Engineer: The target is the chemotaxis protein CheW from Alphaproteobacteria: MNTDSEQVFNEYVTAMVGGQLFGLPIRRVQDVFLPDRLTKVPLASPEIGGLINLRGRIVTLVDLAYRLGLSRRSETSMAIGVELAGESYGLLIDSVGEVMNLDAAALERNPINLDPRLAAVSSGIYRLEEQLLLVLDVDRVLAIDTSAAAA

The starting antibody Fv is: VH: EVQLVESGGGLVQPGGSLRLSCAASGFTFSKYEMNWVRQAPGKGLEWVSYINTKSNNIYYADSVKGRFTISRDNAKNSLYLQMNSLRAEDTAVYYCARAKRYVNDAGPAYSLDYWGQGTLVTVSS VL: DIVMTQSPLSLPVTPGEPASISCRSSQSLDGSEGRILLDWYLQKPGQSPQLLIYLASNRASGVPDRFSGSGSGTDFTLKISRVEAEDVGVYYCMQTWYIETFGQGTRLEIK

Backbone model:
């Protein structure tokens, strides 16, 4: 039970989506790529941006801006590759930022006034000089209710 | 030895005000987020308010929002709850509770690992 | 708000027998990386609450190993393998996902 944190920093891949800065724990990030040869999926949920073949693997693209109720800020989307339950996904983002090393002691719970749609997928925040960095909960973002789609 | 000692409870009329204090010792108070939790007589636990270490992230239960103010003085190792516009429904034992922080790279989680003995607030006309 | 529902509300138990307390949340308490944001607290008669189980399954310091917690998603269980007289009190689950909320409590009594 005695869980003193003596470590100093957590690593994040940062990304902009709809004007909001997000951090993804680097251990969850497989790669960062520009989607090409996109295959549209007719009748898919609106948050599904399509499929791509990435070196022989099929990757489902998720429109993160749509998922979160944000407006895209870029005509060209980049994607951050992640995995959940053995399936590969690409989270569409406006731009990728630097990898940041942030002091674990500075990680806070979400502020009370955070937009509920963002709060649903943010597991914590860092207060940077100019803005908040929201730590993205990849598992929550990828939680698509397939039972509703089947009914 | 971690200790939390609440004080300032008592009998007050509806519409009145009361200020609770919680004196902390046995740990570095400024490194811990703090909570108030209350328990009406014969009832269960109800979370009331939270404050982080720097007092820049504060939450209130809807039942007390706008009437209660949580604050802390890290130099004095003290947590406070200013209670205004008191109602009969605010009658309870008020506990101060320390948040034990568990952090990974995804976010913090908190457990209330030490509680004070509580101080009774009775709101009665 | 996340609603926490406990059952049973009253649990009479003979000393030496097992006990099981259920807690259900109105939404998933699964956090990132397998952390489950659910605690159990015990309030013995006349005492302040004390932390019993944190993150669904970890015993707090000094808690006997006859106590165990389990569950994920929305369904959680606290088990006592052999109830002792000192275990009487009210057991509360609390979610720590967002703005803490408690279950209504389960009163464990010797009978």
């Amino acid at each position: 039970m005695n869980t003193d944190s003596e470590q100093v920093f957590n690593e994040y891949v940062t990304a902009m989506v709809g004007g909001q800065l997000f951090g993804l724990p680097i251990r969850r990030v497989q790669d960062v790529f520009l989607p090409d040869r996109l295959t549209k999926v007719p009748l898919a949920s609106p948050e599904i941006g399509g499929l791509i073949n990435l070196r022989g693997r099929i990757v489902t693209l998720v429109d993160l801006a749509y998922r979160l109720g944000l407006s895209r800020r870029s005509e060209t989307s980049m994607a951050i590759g992640v995995e959940l339950a053995g399936e590969s996904y690409g989270l569409l983002i406006d731009s990728v930022g630097e990898v940041m090393n942030l002091d674990a002691a500075a990680l806070e719970r979400n502020p009370i006034n955070l937009d509920p749609r963002l709060a649903a997928v943010s597991s914590g925040i860092y207060r940077l000089e100019e803005q908040l960095l929201l730590v993205l909960d990849v598992d929550r973002v990828l939680a698509i209710d397939t039972s509703a789609a089947a009914a | 030895e971690v200790q939390l000692v609440e004080s300032g409870g008592g009998l007050v009329q509806p519409g009145g005000s009361l200020r609770l204090s919680c004196a902390a010792s046995g740990f570095t108070f400024s490194k811990y987020e703090m909570n108030w939790v209350r328990q009406a007589p014969g009832k269960g636990l109800e979370w009331v308010s939270y404050i982080n270490t720097k007092s820049n992230n504060i939450y209130y239960a809807d039942s007390v929002k706008g009437r209660f103010t949580i604050s802390r003085d890290n130099a004095k190792n003290s947590l406070y709850l200013q209670m205004n516009s008191l109602r009969a429904e605010d009658t309870a034992v008020y506990y101060c509770a320390r948040a034990k922080r568990y952090v990974n790279d995804a976010g913090p989680a908190y457990s209330l690992d030490y509680w004070g003995q509580g101080t009774l607030v009775t709101v009665s006309s | 708000d996340i609603v926490m529902t406990q059952s049973p509300l009253s649990l009479p138990v003979t000393p030496g027998e097992p006990a099981s307390i259920s807690c259900r949340s109105s939404q998933s308490l699964d956090g990132s990386e397998g952390r489950i944001l659910l605690d159990w607290y015990l309030q013995k008669p006349g005492q302040s609450p004390q932390l019993l189980i944190y993150l669904a399954s970890n015993r707090a310091s000094g808690v006997p190993d006859r106590f165990s917690g389990s569950g994920s998603g929305t369904d959680f269980t606290l088990k006592i393998s052999r109830v002792e007289a000192e275990d009487v009190g009210v057991y509360y689950c609390m979610q720590t996902w967002y703005i803490e909320t408690f279950g209504q409590g389960t009163r464990l009594e010797i009978k």

Analyst: Every structure and outcome here is computed, with effects judged by comparing predicted interfaces rather than by measurement.

Engineer: Numbering each chain sequentially, with H: for heavy, L: for light and no prefix for the target, what does H:Y110R do?

Analyst: It is predicted to impair binding severely. In CDR-H3, H:Y110 rests against R109, and with arginine there, no reliable pose emerges. Placing one positive charge beside another is the likely problem.

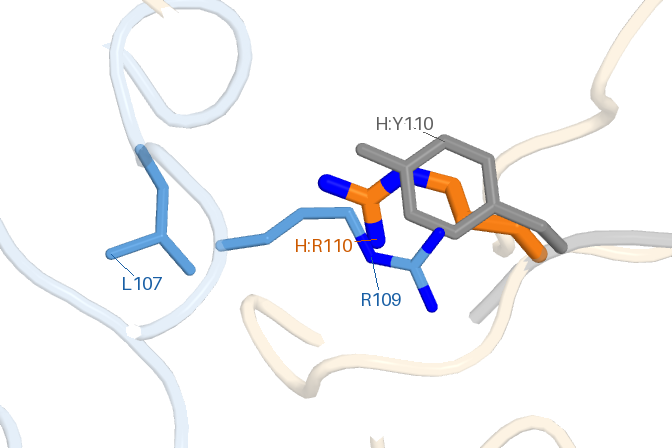
H:Y110R beside L107 and R109, with the old side chain gray, the new one orange and target residues blue. Only one of the repeated predictions is pictured each time, with dashes for its possible hydrogen bonds; a bond that most other predictions lack is treated as absent in the text.

Engineer: What about H:Y59R+H:D105E+H:Y110L+L:D30Q?

Analyst: That scores below the start. H:R59 in CDR-H2 keeps its hydrogen bond to the N110 backbone, but gives up the tyrosine's packing on P111 and I112 and brings positive charge near R109. H:E105 preserves the aspartate's contacts, H:L110 still meets R109, and L:Q30 gains a backbone hydrogen bond to R140. Repulsion is plausible, though no edit is isolated.

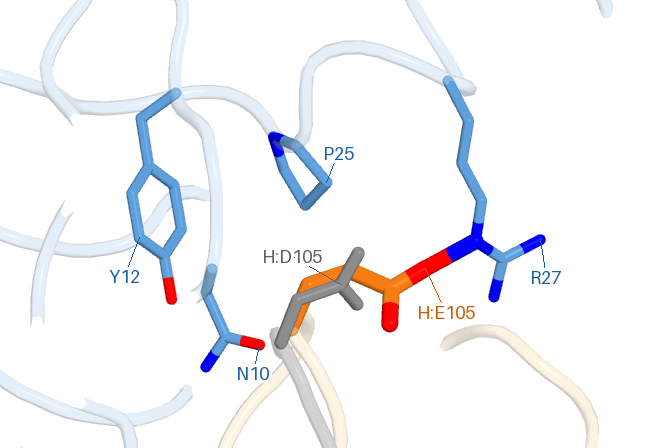
H:D105E with N10, Y12, P25 and R27.

Engineer: And H:V103T+H:N104S+H:P108V+H:Y110F, all in CDR-H3?

Analyst: This is predicted to bind better and becomes the best design so far. H:T103 and H:S104 only graze the target, like their predecessors. H:V108 retains the proline's contact with L107 and E108 but leaves R109, which H:Y59 now touches. H:F110 still lies against R109, suggesting the hydroxyl is dispensable. The gain belongs to the set as a whole.

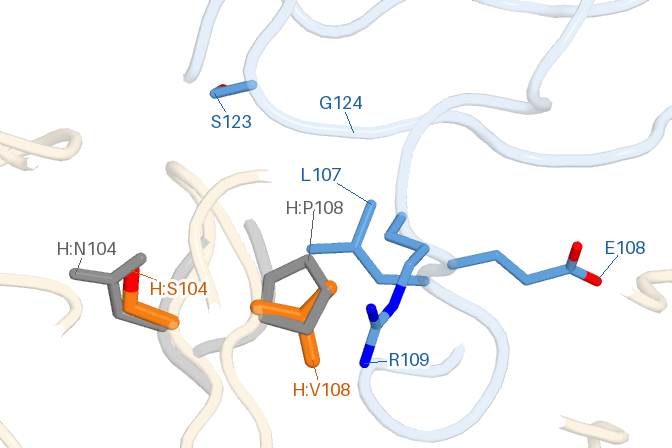
H:P108V and H:N104S with L107, E108, R109, S123 and G124.

Engineer: Building on that, how does L:I99L fare?

Analyst: It is predicted to be tolerated, with no real gain, so isoleucine stays. L:I99 in CDR-L3 sits against I112, whereas leucine only brushes it. That particular hydrophobic fit seems to matter little.

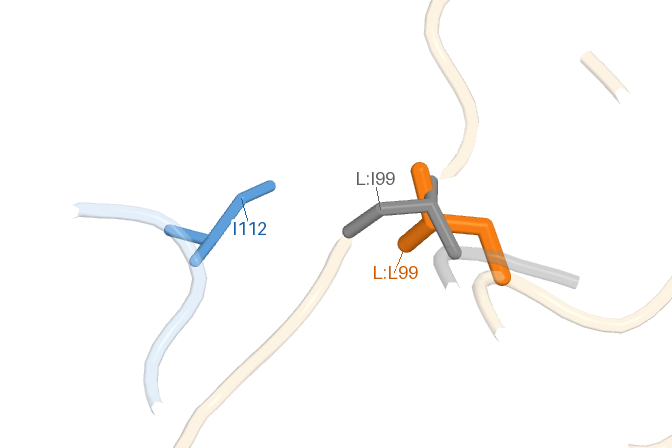
L:I99L next to I112.

Engineer: What happens with L:E33R?

Analyst: It is expected to hurt. L:E33 in CDR-L1 forms salt bridges with R27 and R28. Arginine still packs against R27, but replaces those attractions with a like charge, which probably accounts for the decline.

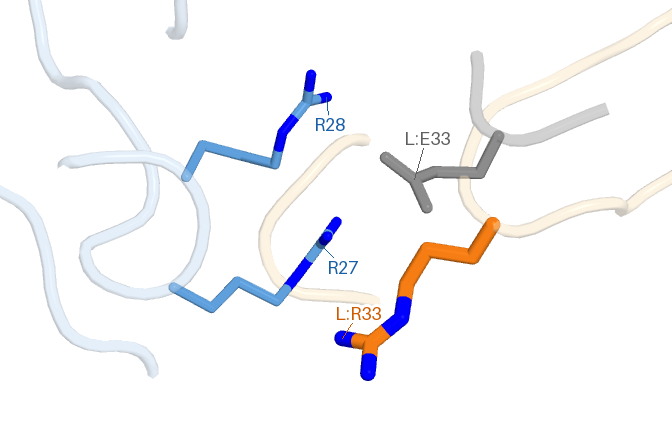
L:E33R with R27 and R28.

Engineer: How about H:N56S+H:K100R+H:D105E+L:W97F?

Analyst: The combination scores below the best design so far. H:S56 adds a hydrogen bond to E108, H:R100 hardly reaches the target, H:E105 keeps the salt bridge to R27, and L:F97 stays against R140. Elsewhere, H:V108 loses E108 and L:E33 loses its bridge to R28. These mixed changes don't identify a culprit.

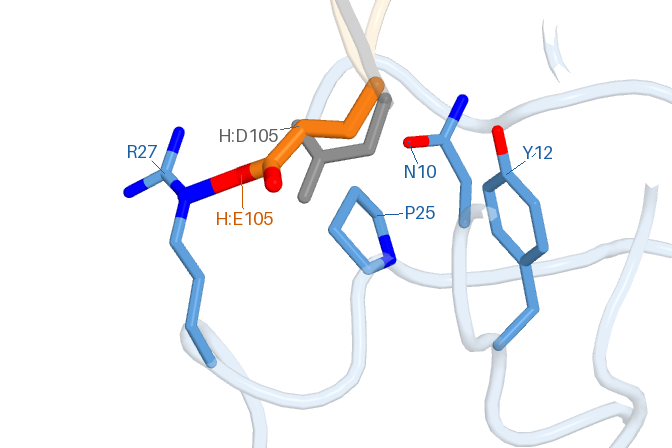
H:D105E among N10, Y12, P25 and R27.

Engineer: What does L:D30L do in CDR-L1?

Analyst: It scores about level, and is not kept. The backbone hydrogen bond from L:D30 to R140 fades to a glancing contact, and the L:E33 bridge to R28 goes too. Neither seems essential, which also makes that bridge a weak explanation for the previous step.

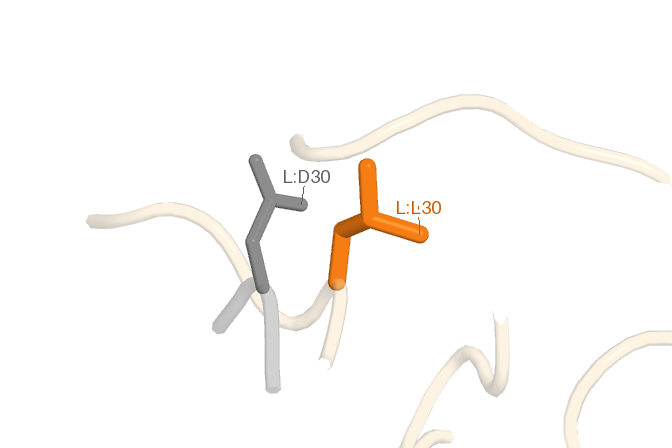
L:D30L, with no target residue close enough to be drawn.

Engineer: And L:E100L?

Analyst: That is predicted to be very damaging. L:E100 in CDR-L3 makes a salt bridge with R109, and the leucine variant has no dependable pose. A hydrocarbon side chain cannot balance the arginine's charge, so this pairing looks like an anchor.

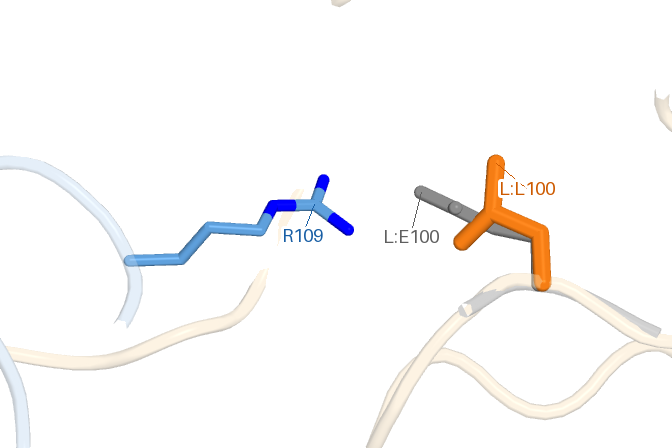
L:E100L overlaid on the earlier design's pose, with R109.

Engineer: What about L:E100D at the same position?

Analyst: It is predicted to improve binding, and is carried forward in the best design so far. Aspartate keeps the R109 salt bridge on a shorter side chain. A backbone-to-backbone hydrogen bond appears between H:V108 and S123, the L:S28 backbone bonds to R140, and H:T103 settles against L107. The shorter link may let the loops seat more snugly.

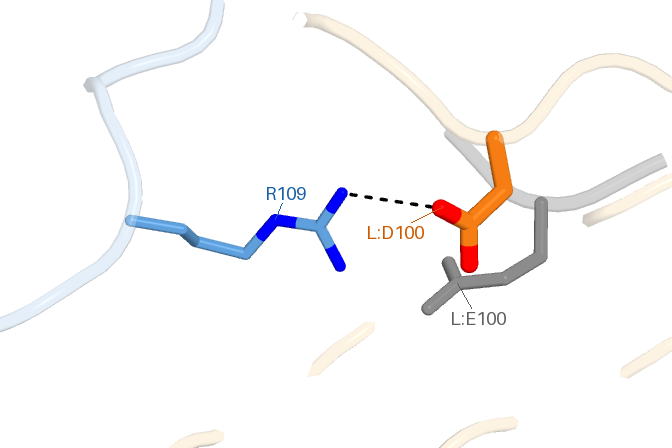
L:E100D facing R109.

Engineer: How does H:D105L+H:F110M+L:S28K+L:W97Q come out?

Analyst: It is expected to hurt badly, and the complex cannot be placed with confidence. The edits remove the acid that pairs with R27, the ring against R109, and the tryptophan that covers R140 and bonds to the A119 backbone. They also put a lysine near R140. Any of these could contribute.

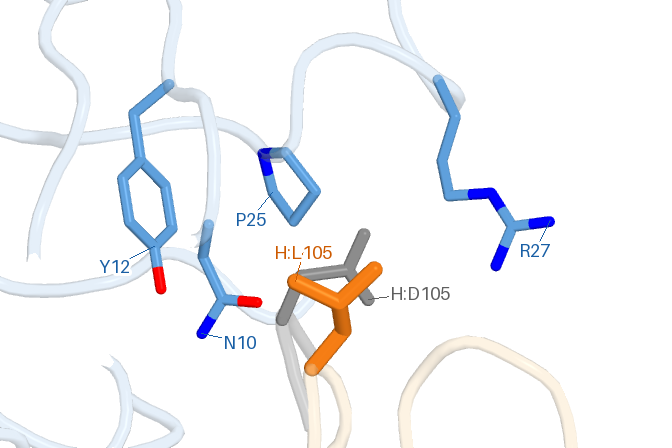
H:D105L with N10, Y12, P25 and R27.

Engineer: And H:R101D+H:D105A+H:V108S+L:G31Y?

Analyst: This scores far below the best design so far, again without a trustworthy pose. H:R101 had hydrogen-bonded to the backbone of A104, A105 and L107, which aspartate is poorly suited to do. Alanine cannot bridge to R27, serine offers L107 less hydrophobic surface, and tyrosine adds bulk near D137 and R140. Their effects can't be separated.

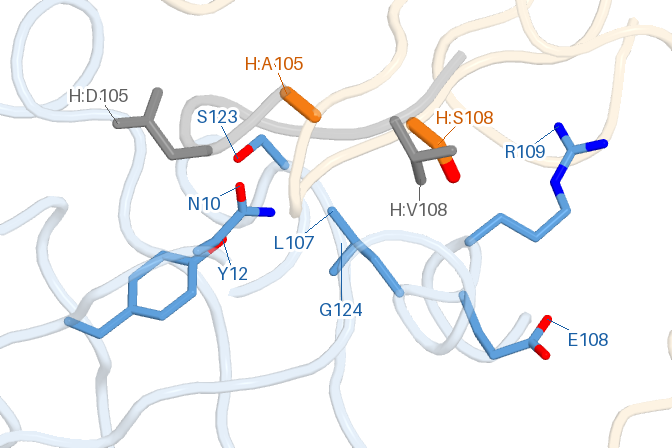
H:D105A and H:V108S overlaid on the earlier design's pose, with N10, Y12, L107, E108, R109, S123 and G124.

Engineer: What does H:R101L do alone?

Analyst: It is predicted to bind much worse. Leucine makes no consistent contact, and nearby H:T103 comes away from A104 and L107. The arginine probably donates its hydrogen bonds to carbonyls exposed at the end of a short target helix, a job no hydrophobic side chain can take over.

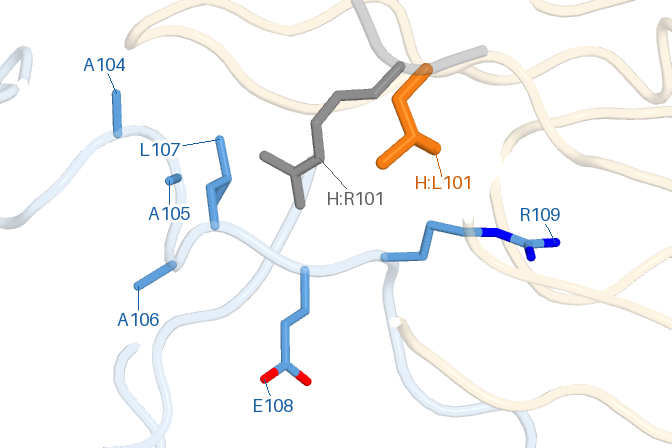
H:R101L beside A104, A105, A106, L107, E108 and R109.

Engineer: What about L:Y98G in CDR-L3?

Analyst: It is predicted to impair binding. L:Y98 hydrogen-bonds to the I112 backbone and leans on A119. Glycine loses both, making a backbone hydrogen bond to R109 instead, while L:S32 lets go of D139. The tyrosine's reach and bulk appear to be worth more than the new bond.

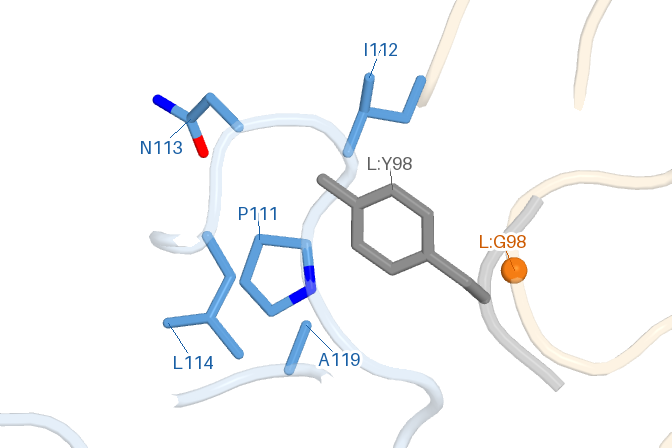
L:Y98G with P111, I112, N113, L114 and A119.

Engineer: How does H:D105F+H:G107S+L:G31D+L:R35H do?

Analyst: It is predicted to be highly damaging, and the pose shifts. H:F105 still packs around N10, P25 and R27, but lacks the salt bridge and the backbone hydrogen bond to Y12. L:H35 contacts M1 in place of the arginine's bridge to D137, and H:S107 and L:D31 skim M1 too. H:A106 and H:V108 lose their bonds to S123. Much of the polar network disappears together, so blame can't be assigned.

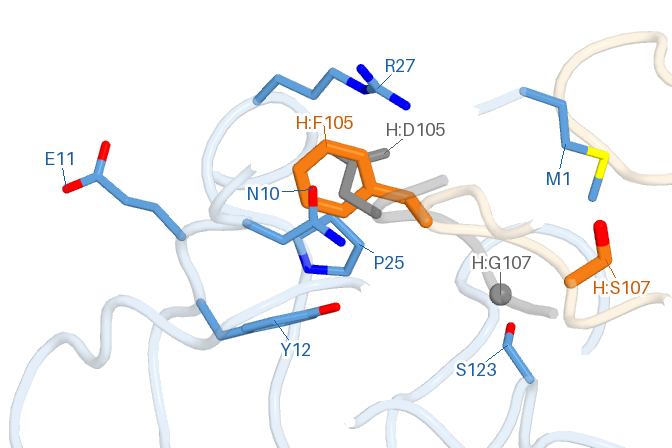
H:D105F and H:G107S with M1, N10, E11, Y12, P25, R27 and S123.

Engineer: And L:E33G?

Analyst: That is expected to hurt. Glycine abandons R27 and R28 and only faintly touches D139. Since both removing and reversing the charge score lower, the acid itself is probably useful here.

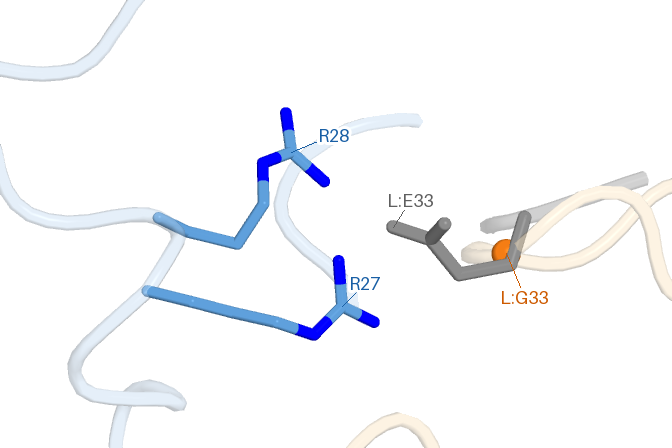
L:E33G near R27 and R28.

Engineer: What does H:S104D do?

Analyst: It is predicted to bind far worse. Serine and aspartate both make only marginal contact with N10, Y12 and L107, so the contacts don't explain it. The added charge might disturb CDR-H3, but that is a guess.

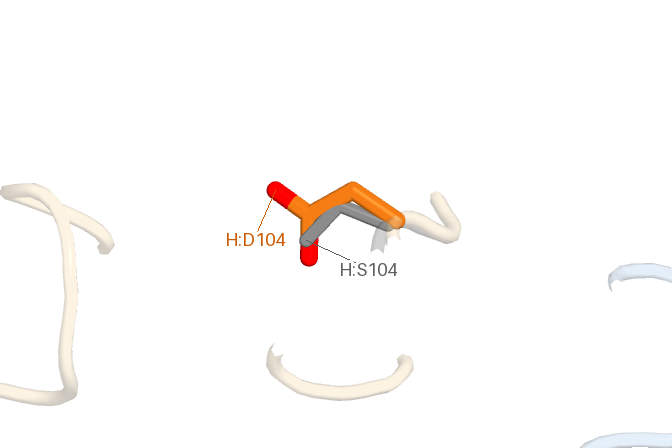
H:S104D, with no target residue near enough to be drawn.

Engineer: Which design is best overall?

Analyst: The one carrying H:V103T+H:N104S+H:P108V+H:Y110F+L:E100D, which scores far above the start and has a confidently predicted interface: VH: EVQLVESGGGLVQPGGSLRLSCAASGFTFSKYEMNWVRQAPGKGLEWVSYINTKSNNIYYADSVKGRFTISRDNAKNSLYLQMNSLRAEDTAVYYCARAKRYTSDAGVAFSLDYWGQGTLVTVSS VL: DIVMTQSPLSLPVTPGEPASISCRSSQSLDGSEGRILLDWYLQKPGQSPQLLIYLASNRASGVPDRFSGSGSGTDFTLKISRVEAEDVGVYYCMQTWYIDTFGQGTRLEIK

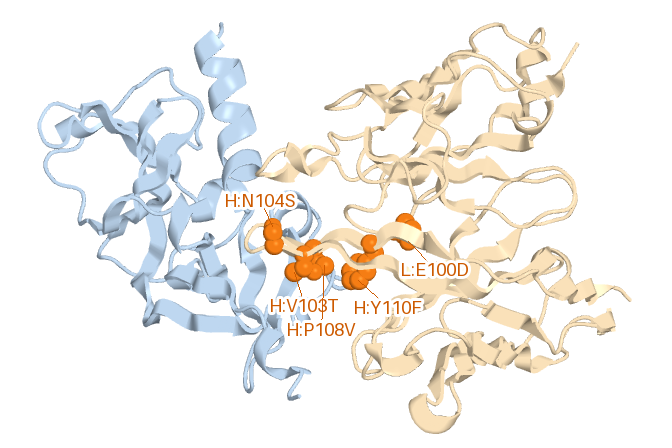
The whole final complex, with the target pale blue, the binder pale orange and side chains that differ from the start as orange spheres.

Engineer: So what does this target want from a binder?

Analyst: The predictions favor a surface that complements its arginines and exposed backbone. R109 is best served by an acid at L:100, preferably aspartate, with aromatic rings at H:110 and H:50 alongside. R27 and R28 favor glutamate at L:33. H:R101 supplies hydrogen bonds to the backbone from A104 to L107, and L:Y98 reaches I112 and A119.

H:D105 against R27, H:Y59 along N110 to I112, L:R35 against D137 and L:W97 against R140 also look worth keeping, though each changes only alongside other edits. L:30 and L:99 tolerate leucine.

The predictions argue against positive charge facing R109 or R27, leucine at L:100 or H:101, glycine at L:33 or L:98, and aspartate at H:104, where small neutral side chains fare better.